# Antibody substitutions against a streptococcal bacteriocin immunity protein

The target, a bacteriocin immunity protein from Streptococcus: MEKQSQLQILIHSLYNNKEISLTEDFRKQLLETAKQFSSSNEDLLAVRLSFAVSKELLSFKGEPPTELLDLAKFVQKKEAKYKQGIVWSGIFKI

The starting antibody Fv: VH: QVQLQQSGPRLVRPSQTLSLTCAISGDSISNTMLIWSWIRQSPSRGLEWLGRTIYLASWVNEYAVSVKSRITVNPDTSRNQFTLQLNSVTPEDTALYYCARASIISSPRSFDYWGQGTLVTVSS VL: QSALTQPASVSGSPGQSITISCTGTSSDLGGSNSITWYQQHPDKAPKVLLYYASIRASGVSSRFSGSKSGNTASLTISGLQAEDQADYHCSSLASDNSYVFGGGTKLTVL

This is the structural model for those sequences.
């Protein structure tokens, strides 16, 4: 059985929910991210996706769907850890 | 842990440019889930949102219609700060100026952290 | 002129309930779910009480509640206490994605 990462689960949950109205640009970016799971670092994919997630959140006039907020929280955590990891991996420069 | 520290002159003469700085600690100005705004308060108009900047692969600014022709908000990632420039000020721009943060995901769109405020007087 | 209309002042006695209204246009308030109420004590920055019209911010007493109907949002403070004496501001994310505020309401506790 192939295990899905948390990012995959979040993207599939959001993309496949027919009751959520997403912009076409954002739907395309979710699909493009999903196509890259086997060929790219998922932390990097999450960081790149964070821009699209923020833009989509800004387009909502009311409370966004839970699935979108869950994805946003996940990519925000990954962005923060990615920046901290870069600092530590480059020897201590701070 | 998040702190917004304001600085800038408190007296500005009419027709000059009002310039204020908001230095951020405890957050990164380039966090894609945060919105950085300038808000002012006066007895005659109450609270008034002036404009914002957000990092979405590039900096995206939006300004209130009432000041759009005179305002610039400039992010500075190297100093982790953002500035307000308001050109051609008049006594009607006299107000207590705040910088403020909003999160897109935590208490969404609400200004949850504020600078200490800077009272700017526009007078001859 | 503020985009949202609030009463300039309201007053109440300890233990009473009071309600502060916030009214706007459909584009400024009626079509928005991003309604925030702020409490502001003298010489302090505003503090979030409620967001999304009715959700209390962390640490805010259940005596504060909110609702929205049509073009009007309402803040209700039950069991009024002396510490509730402050200015109260409503805000909305308008349809053009600008933030708009009410003129503020001074609450006096008698």
């Amino acid at each position: 059985m192939e295990k899905q990462s948390q990012l995959q689960i979040l993207i599939h949950s959001l993309y496949n929910n027919k009751e959520i109205s997403l912009t076409e640009d954002f739907r395309k970016q979710l699909l493009e991210t999903a196509k890259q799971f086997s060929s790219s670092n998922e932390d990097l994919l999450a960081v790149r996706l964070s821009f699209a997630v923020s833009k989509e959140l800004l387009s909502f006039k009311g409370e966004p769907p839970t699935e979108l907020l869950d994805l946003a929280k996940f990519v925000q955590k990954k962005e923060a850890k990615y920046k901290q990891g870069i600092v530590w991996s480059g020897i201590f420069k701070i | 842990q998040v702190q917004l520290q304001q600085s800038g002159p408190r007296l500005v003469r009419p027709s000059q440019t009002l310039s204020l700085t908001c230095a951020i600690s405890g957050d990164s100005i380039s966090n894609t889930m945060l919105i950085w705004s300038w808000i002012r308060q006066s007895p005659s108009r109450g609270l008034e949102w002036l404009g914002r900047t957000i990092y979405l692969a590039s900096w995206v600014n939006e300004y209130a219609v009432s000041v759009k022709s005179r305002i610039t908000v400039n992010p500075d990632t190297s100093r982790n700060q953002f500035t307000l420039q308001l050109n051609s000020v008049t006594p009607e721009d006299t107000a207590l100026y705040y910088c403020a943060r909003a999160s897109i995901i935590s208490s969404p769109r609400s200004f949850d952290y504020w600078g200490q405020g800077t009272l700017v007087t526009v007078s001859s | 002129q503020s985009a949202l209309t609030q009463p300039a002042s309201v007053s109440g006695s300890p233990g009473q309930s009071i309600t502060i209204s916030c009214t706007g246009t459909s584009s400024d308030l009626g079509g928005s779910n991003s309604i925030t109420w702020y409490q502001q004590h003298p010489d302090k920055a505003p503090k979030v009480l409620l967001y999304y019209a009715s959700i209390r911010a962390s640490g805010v007493s259940s005596r504060f509640s909110g609702s929205k109907s049509g073009n009007t949002a309402s803040l209700t403070i039950s069991g009024l206490q002396a510490e509730d004496q402050a200015d109260y501001h409503c805000s909305s994310l308008a349809s053009d994605n600008s933030y708009v505020f009410g003129g503020g309401t001074k609450l006096t506790v008698l």

The site comprised two helical stretches of the target, around Ser50 to Leu58 and Ala72 to Lys83, and an intervening loop carrying Lys61 and Glu63. VH covered the helices, while VL met the loop. Numbering is sequential along each chain; antibody residues are labelled VH or VL, and unlabelled residues are the target's. All structures and binding outcomes here were computed rather than measured.

Candidate 1. Consider VH L56T with VL N97S, which greatly worsened predicted binding relative to the starting design, the current lead. VH Leu56 in CDR-H2 had rested against Ser54, and VL Asn97 in CDR-L3 had hydrogen-bonded to Lys61. The shorter replacements may have fallen short of these partners, but the complex could not be modelled reliably, and neither substitution could be blamed alone.

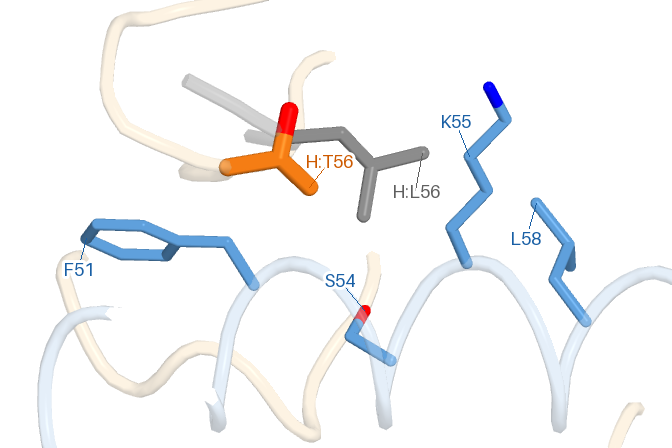
VH L56T beside target Phe51, Ser54, Lys55 and Leu58, with the old side chain gray, the new one orange and target residues blue. Each close-up shows one of several predicted models, with close polar atoms joined by dashes; the text counts only contacts that most of the models share.

Candidate 2. Modelling suggested that, upon VH T32K, the binder lost much of its affinity. VH Thr32 in CDR-H1 had touched Phe51 and hydrogen-bonded to Glu79 and, through its backbone, to Ser54. Lysine could in principle pair with glutamate, but it was probably too long for this spot. No dependable structure emerged to confirm that.

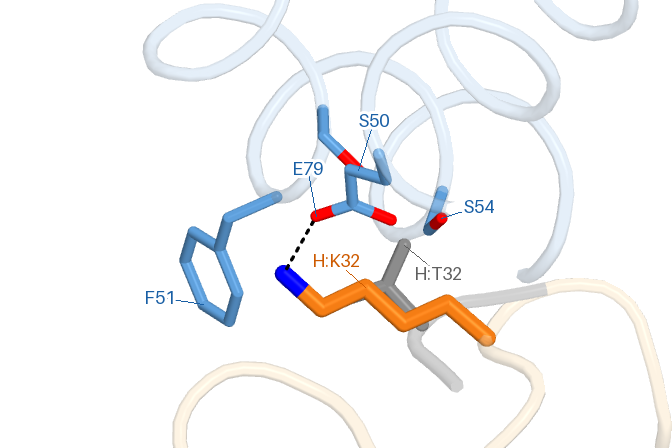
VH T32K among target Ser50, Phe51, Ser54 and Glu79.

Candidate 3. By the model's reckoning, the variant with VH L56I and VL Y52I was a far weaker binder than the current lead. VH Leu56 had lain against Ser54, and VL Tyr52 in CDR-L2 against Glu63. Isoleucine branches closer to the backbone than leucine and lacks tyrosine's flat ring. Either difference might have mattered, but the new binding arrangement was too uncertain to interpret.

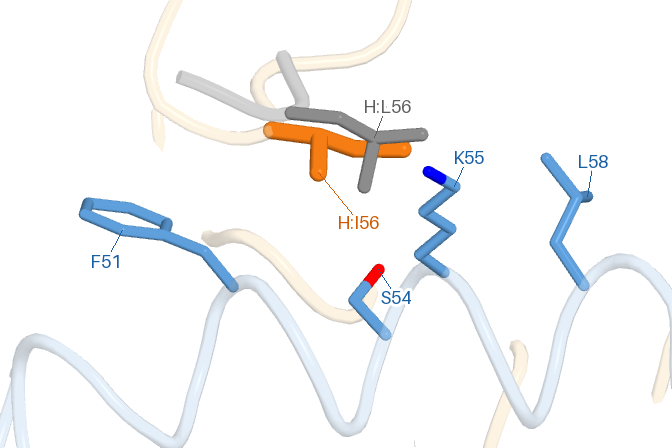
VH L56I beside target Phe51, Ser54, Lys55 and Leu58.

Candidate 4. After VH S30Y, predicted affinity was about the same, and the current lead stayed. VH Ser30 in CDR-H1 had hydrogen-bonded to Lys83, and the tyrosine did so through its backbone. A bond that needs no particular side chain may explain the tolerance.

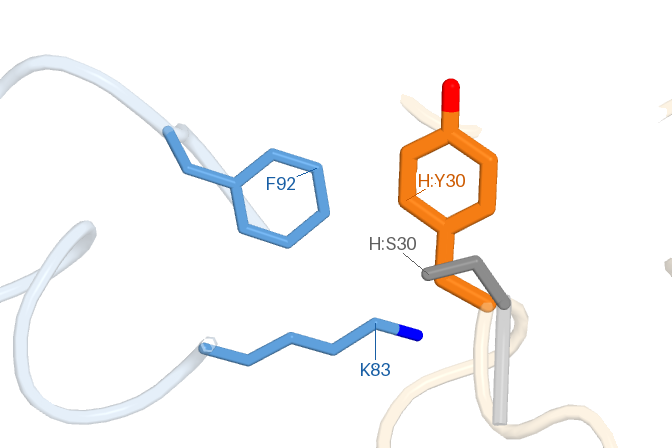
VH S30Y near target Lys83 and Phe92.

Candidate 5. Per the model, VH I104L probably enhanced recognition of the target, and this candidate became the current lead. Both side chains at this CDR-H3 position nestled against Ser54, Leu57 and Leu58. Elsewhere, VL Ser34 gained a hydrogen bond to the Lys61 backbone and VL Tyr52 reached Gly62 and Pro64, while VH Arg109 lost its contact with Leu58 and its bonds to the Leu57 and Phe60 backbone. Leucine's shape may have suited this largely nonpolar patch better, letting VL settle against the loop.

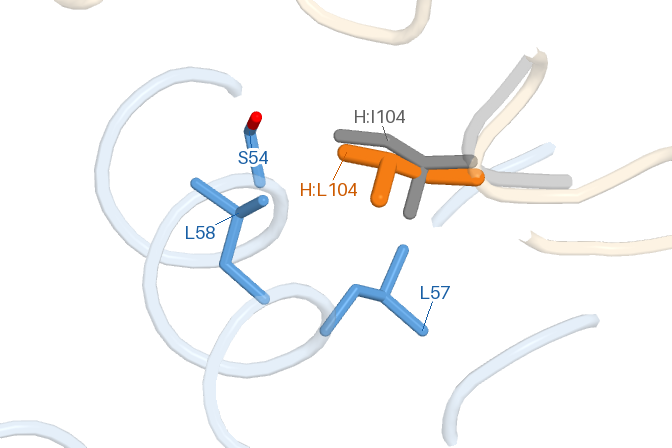
VH I104L with target Ser54, Leu57 and Leu58.

Candidate 6. Computed affinity following VL S95M was roughly maintained, and the substitution was not kept. VL Ser95 in CDR-L3 only grazed Lys61 in the current lead, and methionine found no lasting partner. VH Thr32 gained a hydrogen bond to Ser50, while VL Ser34 lost its bond to Lys61 and VL Tyr52 its contact with Gly62. The position appeared peripheral.

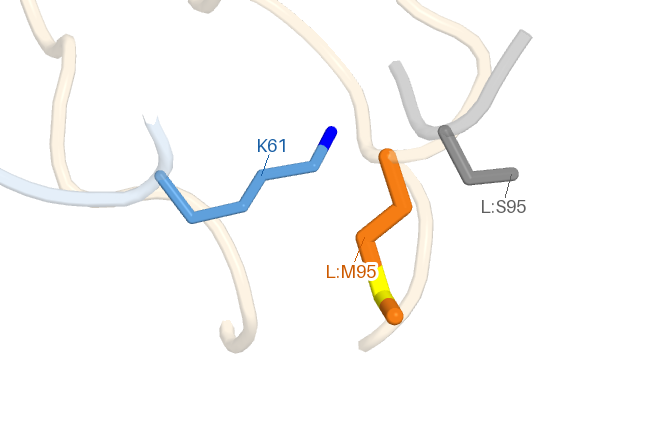
VL S95M near target Lys61.

Candidate 7. Consider VH L56V, which worsened predicted binding and was dropped. VH Leu56 had sat against Ser54, whereas valine only brushed Phe51, Ser54 and Lys55. Since valine is also hydrophobic but one carbon shorter, this single substitution suggested that reach and shape mattered here.

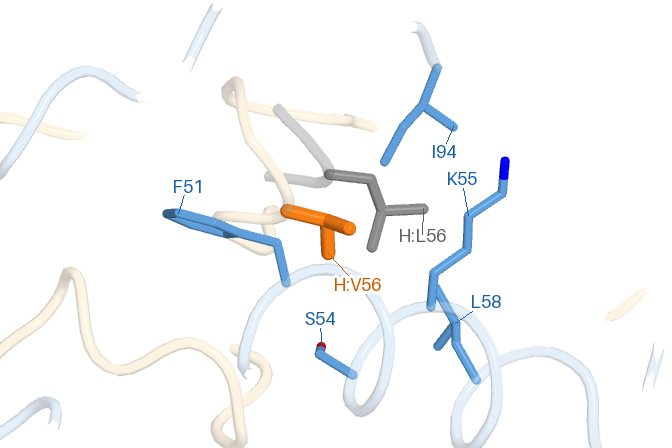
VH L56V beside target Phe51, Ser54, Lys55 and Leu58.

Candidate 8. Modelling suggested that, upon VH M33F and VL I55K, the binder gained affinity, and both joined VH I104L in the current lead. VH Phe33 in CDR-H1 kept methionine's contacts with Ser50, Val53, Ser54, Ala72 and Gln76, and added Leu57 and Val75. In CDR-L2, VL Lys55 formed a salt bridge with Glu63, which isoleucine had scarcely reached. VH Ser30 lost a hydrogen bond to Lys83, and VL Asn33 its contact with Gly62. The gain could have come from fuller packing between the helices, the charge pair, or both.

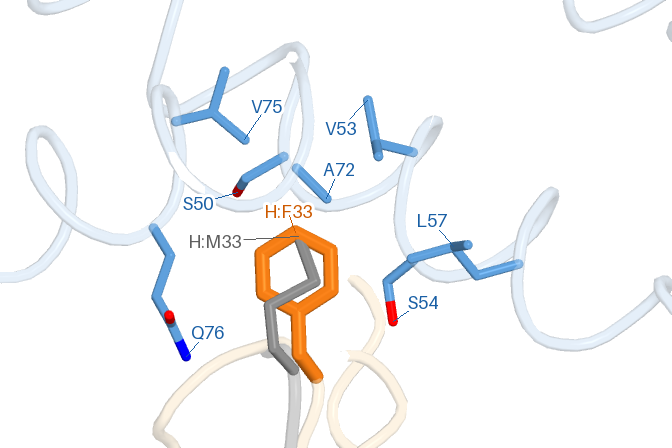
VH M33F among target Ser50, Val53, Ser54, Leu57, Ala72, Val75 and Gln76.

Candidate 9. By the model's reckoning, the variant with VH R109F and VL S95G bound about as well as the current lead, which was retained. VH Arg109 in CDR-H3 had by then been hydrogen-bonding to the backbone of Leu58 and Phe60. A phenylalanine ring cannot make those bonds, and it merely skimmed Lys61, as did both residues at VL position 95. The arginine's bonds may have been worth little, since water can also satisfy exposed backbone.

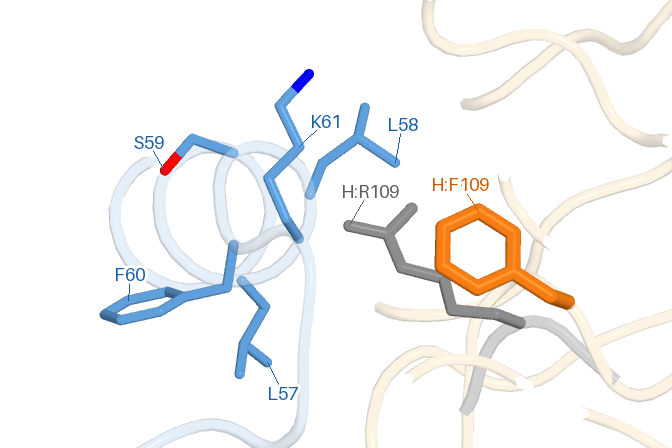
VH R109F along target Leu57 to Lys61.

Candidate 10. After VH I105W, predicted affinity was far lower, and the substitution was discarded. VH Ile105 in CDR-H3 had fitted against Ala72, Lys73 and Gln76; tryptophan held only Gln76, although VL Asn33 regained Gly62. The large, rigid ring system probably could not sit where the compact isoleucine had.

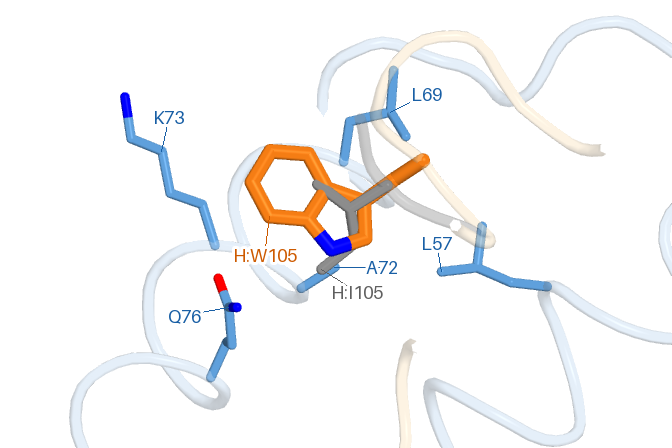
VH I105W with target Leu57, Leu69, Ala72, Lys73 and Gln76.

Candidate 11. Per the model, VH L56A probably impaired recognition, so the current lead stood. VH Leu56 had leaned on Ser54 and Lys55, while alanine made only faint contact with Phe51 and Ser54. As with valine, the smaller side chain seemed unable to span the gap to the helix.

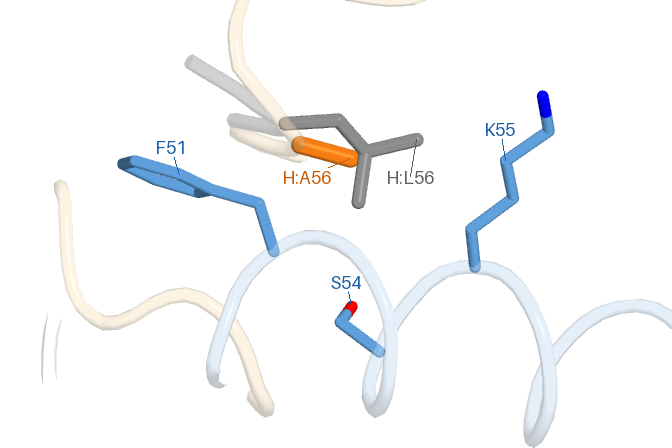
VH L56A beside target Phe51, Ser54 and Lys55.

Candidate 12. Computed affinity following VH I105D and VL A94Y decreased relative to the current lead, and neither was kept. Aspartate traded isoleucine's packing against Ala72, Lys73 and Gln76 for glancing contacts, with no salt bridge to Lys73, and VH Leu56 lost Lys55. In CDR-L3, VL position 94 hardly met Lys61 before or after. Placing a charge near Leu57 and Leu69 was a plausible cost, though the tyrosine's share was not isolated.

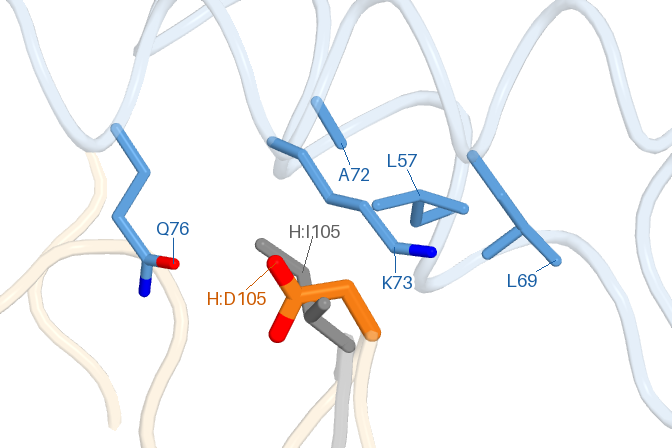
VH I105D with target Leu57, Leu69, Ala72, Lys73 and Gln76.

Candidate 13. Consider VH A57G, which left predicted binding about the same and was not adopted. VH Ala57 in CDR-H2 had rested on Phe51, and glycine loosened that contact. The methyl group apparently contributed little, perhaps because VH Thr32 and VH Tyr55 also covered this ring.

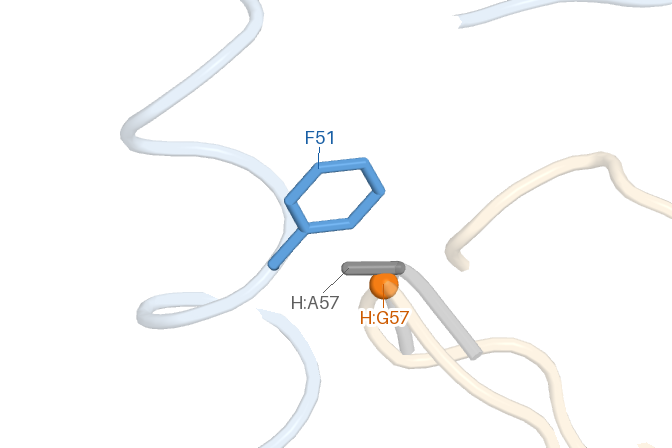
VH A57G near target Phe51.

Candidate 14. Modelling suggested that, upon VH S30Q and VH R109M, the binder retained its affinity without displacing the current lead. At VH position 30, a backbone hydrogen bond to Lys83 faded to a slight touch. Methionine gave up arginine's bonds to the Leu58 and Phe60 backbone and only grazed Leu58. Both sets of polar contacts thus seemed dispensable.

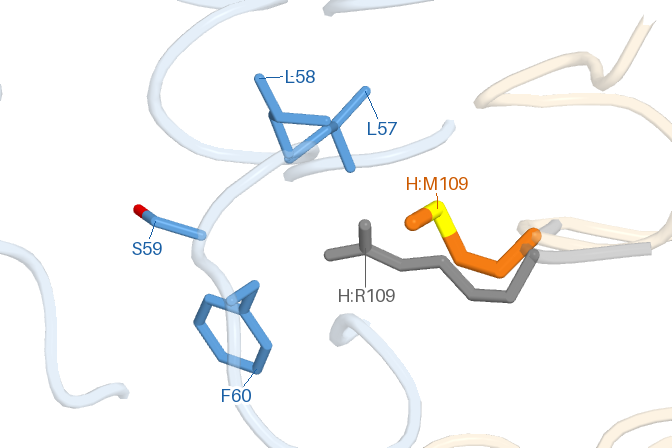
VH R109M along target Leu57 to Phe60.

Candidate 15. By the model's reckoning, the variant with VH R109I and VL S34Q was about as good a binder as the current lead, which remained. Isoleucine lost the arginine's bonds and made no persistent contact. In CDR-L1, VL Gln34 hydrogen-bonded to the Phe60 backbone, where serine had only brushed Lys61. This might have been compensation, but earlier candidates had tolerated losing the arginine without it.

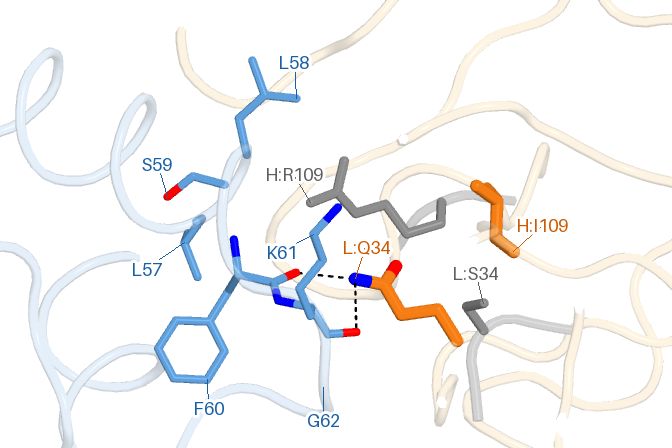
VL S34Q and VH R109I along target Leu57 to Gly62.

Candidate 16. After VL S34Q and VL K55Y, predicted affinity was about the same, and neither was carried forward. Reaching farther than serine, VL Gln34 lay against Lys61 and bonded to the Phe60 and Lys61 backbone. VL Tyr55 replaced the salt bridge to Glu63 with a hydrogen bond and packing. The effects may have cancelled, or each may have been small.

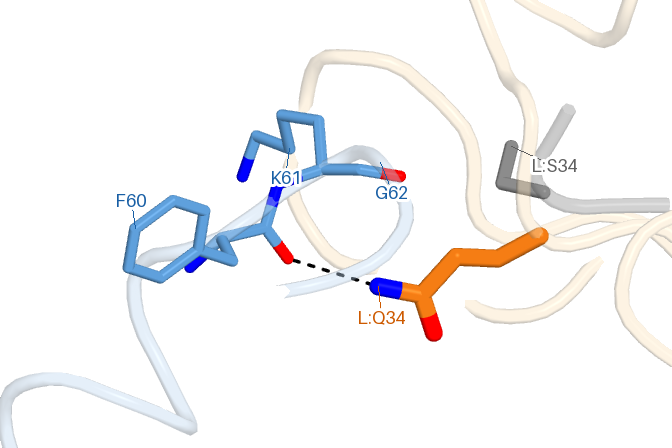
VL S34Q near target Phe60, Lys61 and Gly62.

The best design overall was candidate 8, carrying VH M33F, VH I104L and VL I55K. Its predicted binding was far better than the starting design's, and its interface was modelled with moderate confidence.

The final sequence: VH: QVQLQQSGPRLVRPSQTLSLTCAISGDSISNTFLIWSWIRQSPSRGLEWLGRTIYLASWVNEYAVSVKSRITVNPDTSRNQFTLQLNSVTPEDTALYYCARASLISSPRSFDYWGQGTLVTVSS VL: QSALTQPASVSGSPGQSITISCTGTSSDLGGSNSITWYQQHPDKAPKVLLYYASKRASGVSSRFSGSKSGNTASLTISGLQAEDQADYHCSSLASDNSYVFGGGTKLTVL

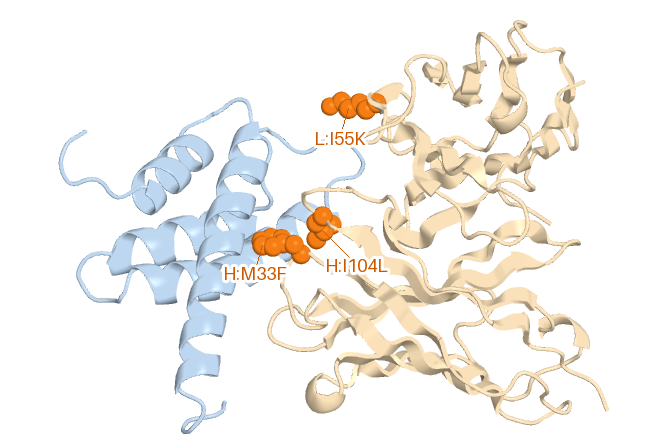
The final complex, with the target pale blue, the binder pale orange and the side chains of VH Phe33, VH Leu104 and VL Lys55 as orange spheres.

The predictions favored closely fitted hydrophobic side chains on the target's helices: VH Leu104 against Leu57 and Leu58, VH Ile105 against Ala72, Lys73 and Gln76, and VH Leu56 against Ser54 and Lys55. They also favored the small, polar VH Thr32 beside Glu79 and, as a pair, aromatic VH Phe33 between the helices with VL Lys55 opposite Glu63. VH positions 30, 57 and 109 and VL positions 34 and 95 tolerated the replacements tried. VL Tyr52 and VL Asn97 seemed prudent to keep, although neither was tested alone. The substitutions to avoid were a shorter side chain at VH position 56, lysine at VH position 32, and a bulky ring or probably an acid at VH position 105.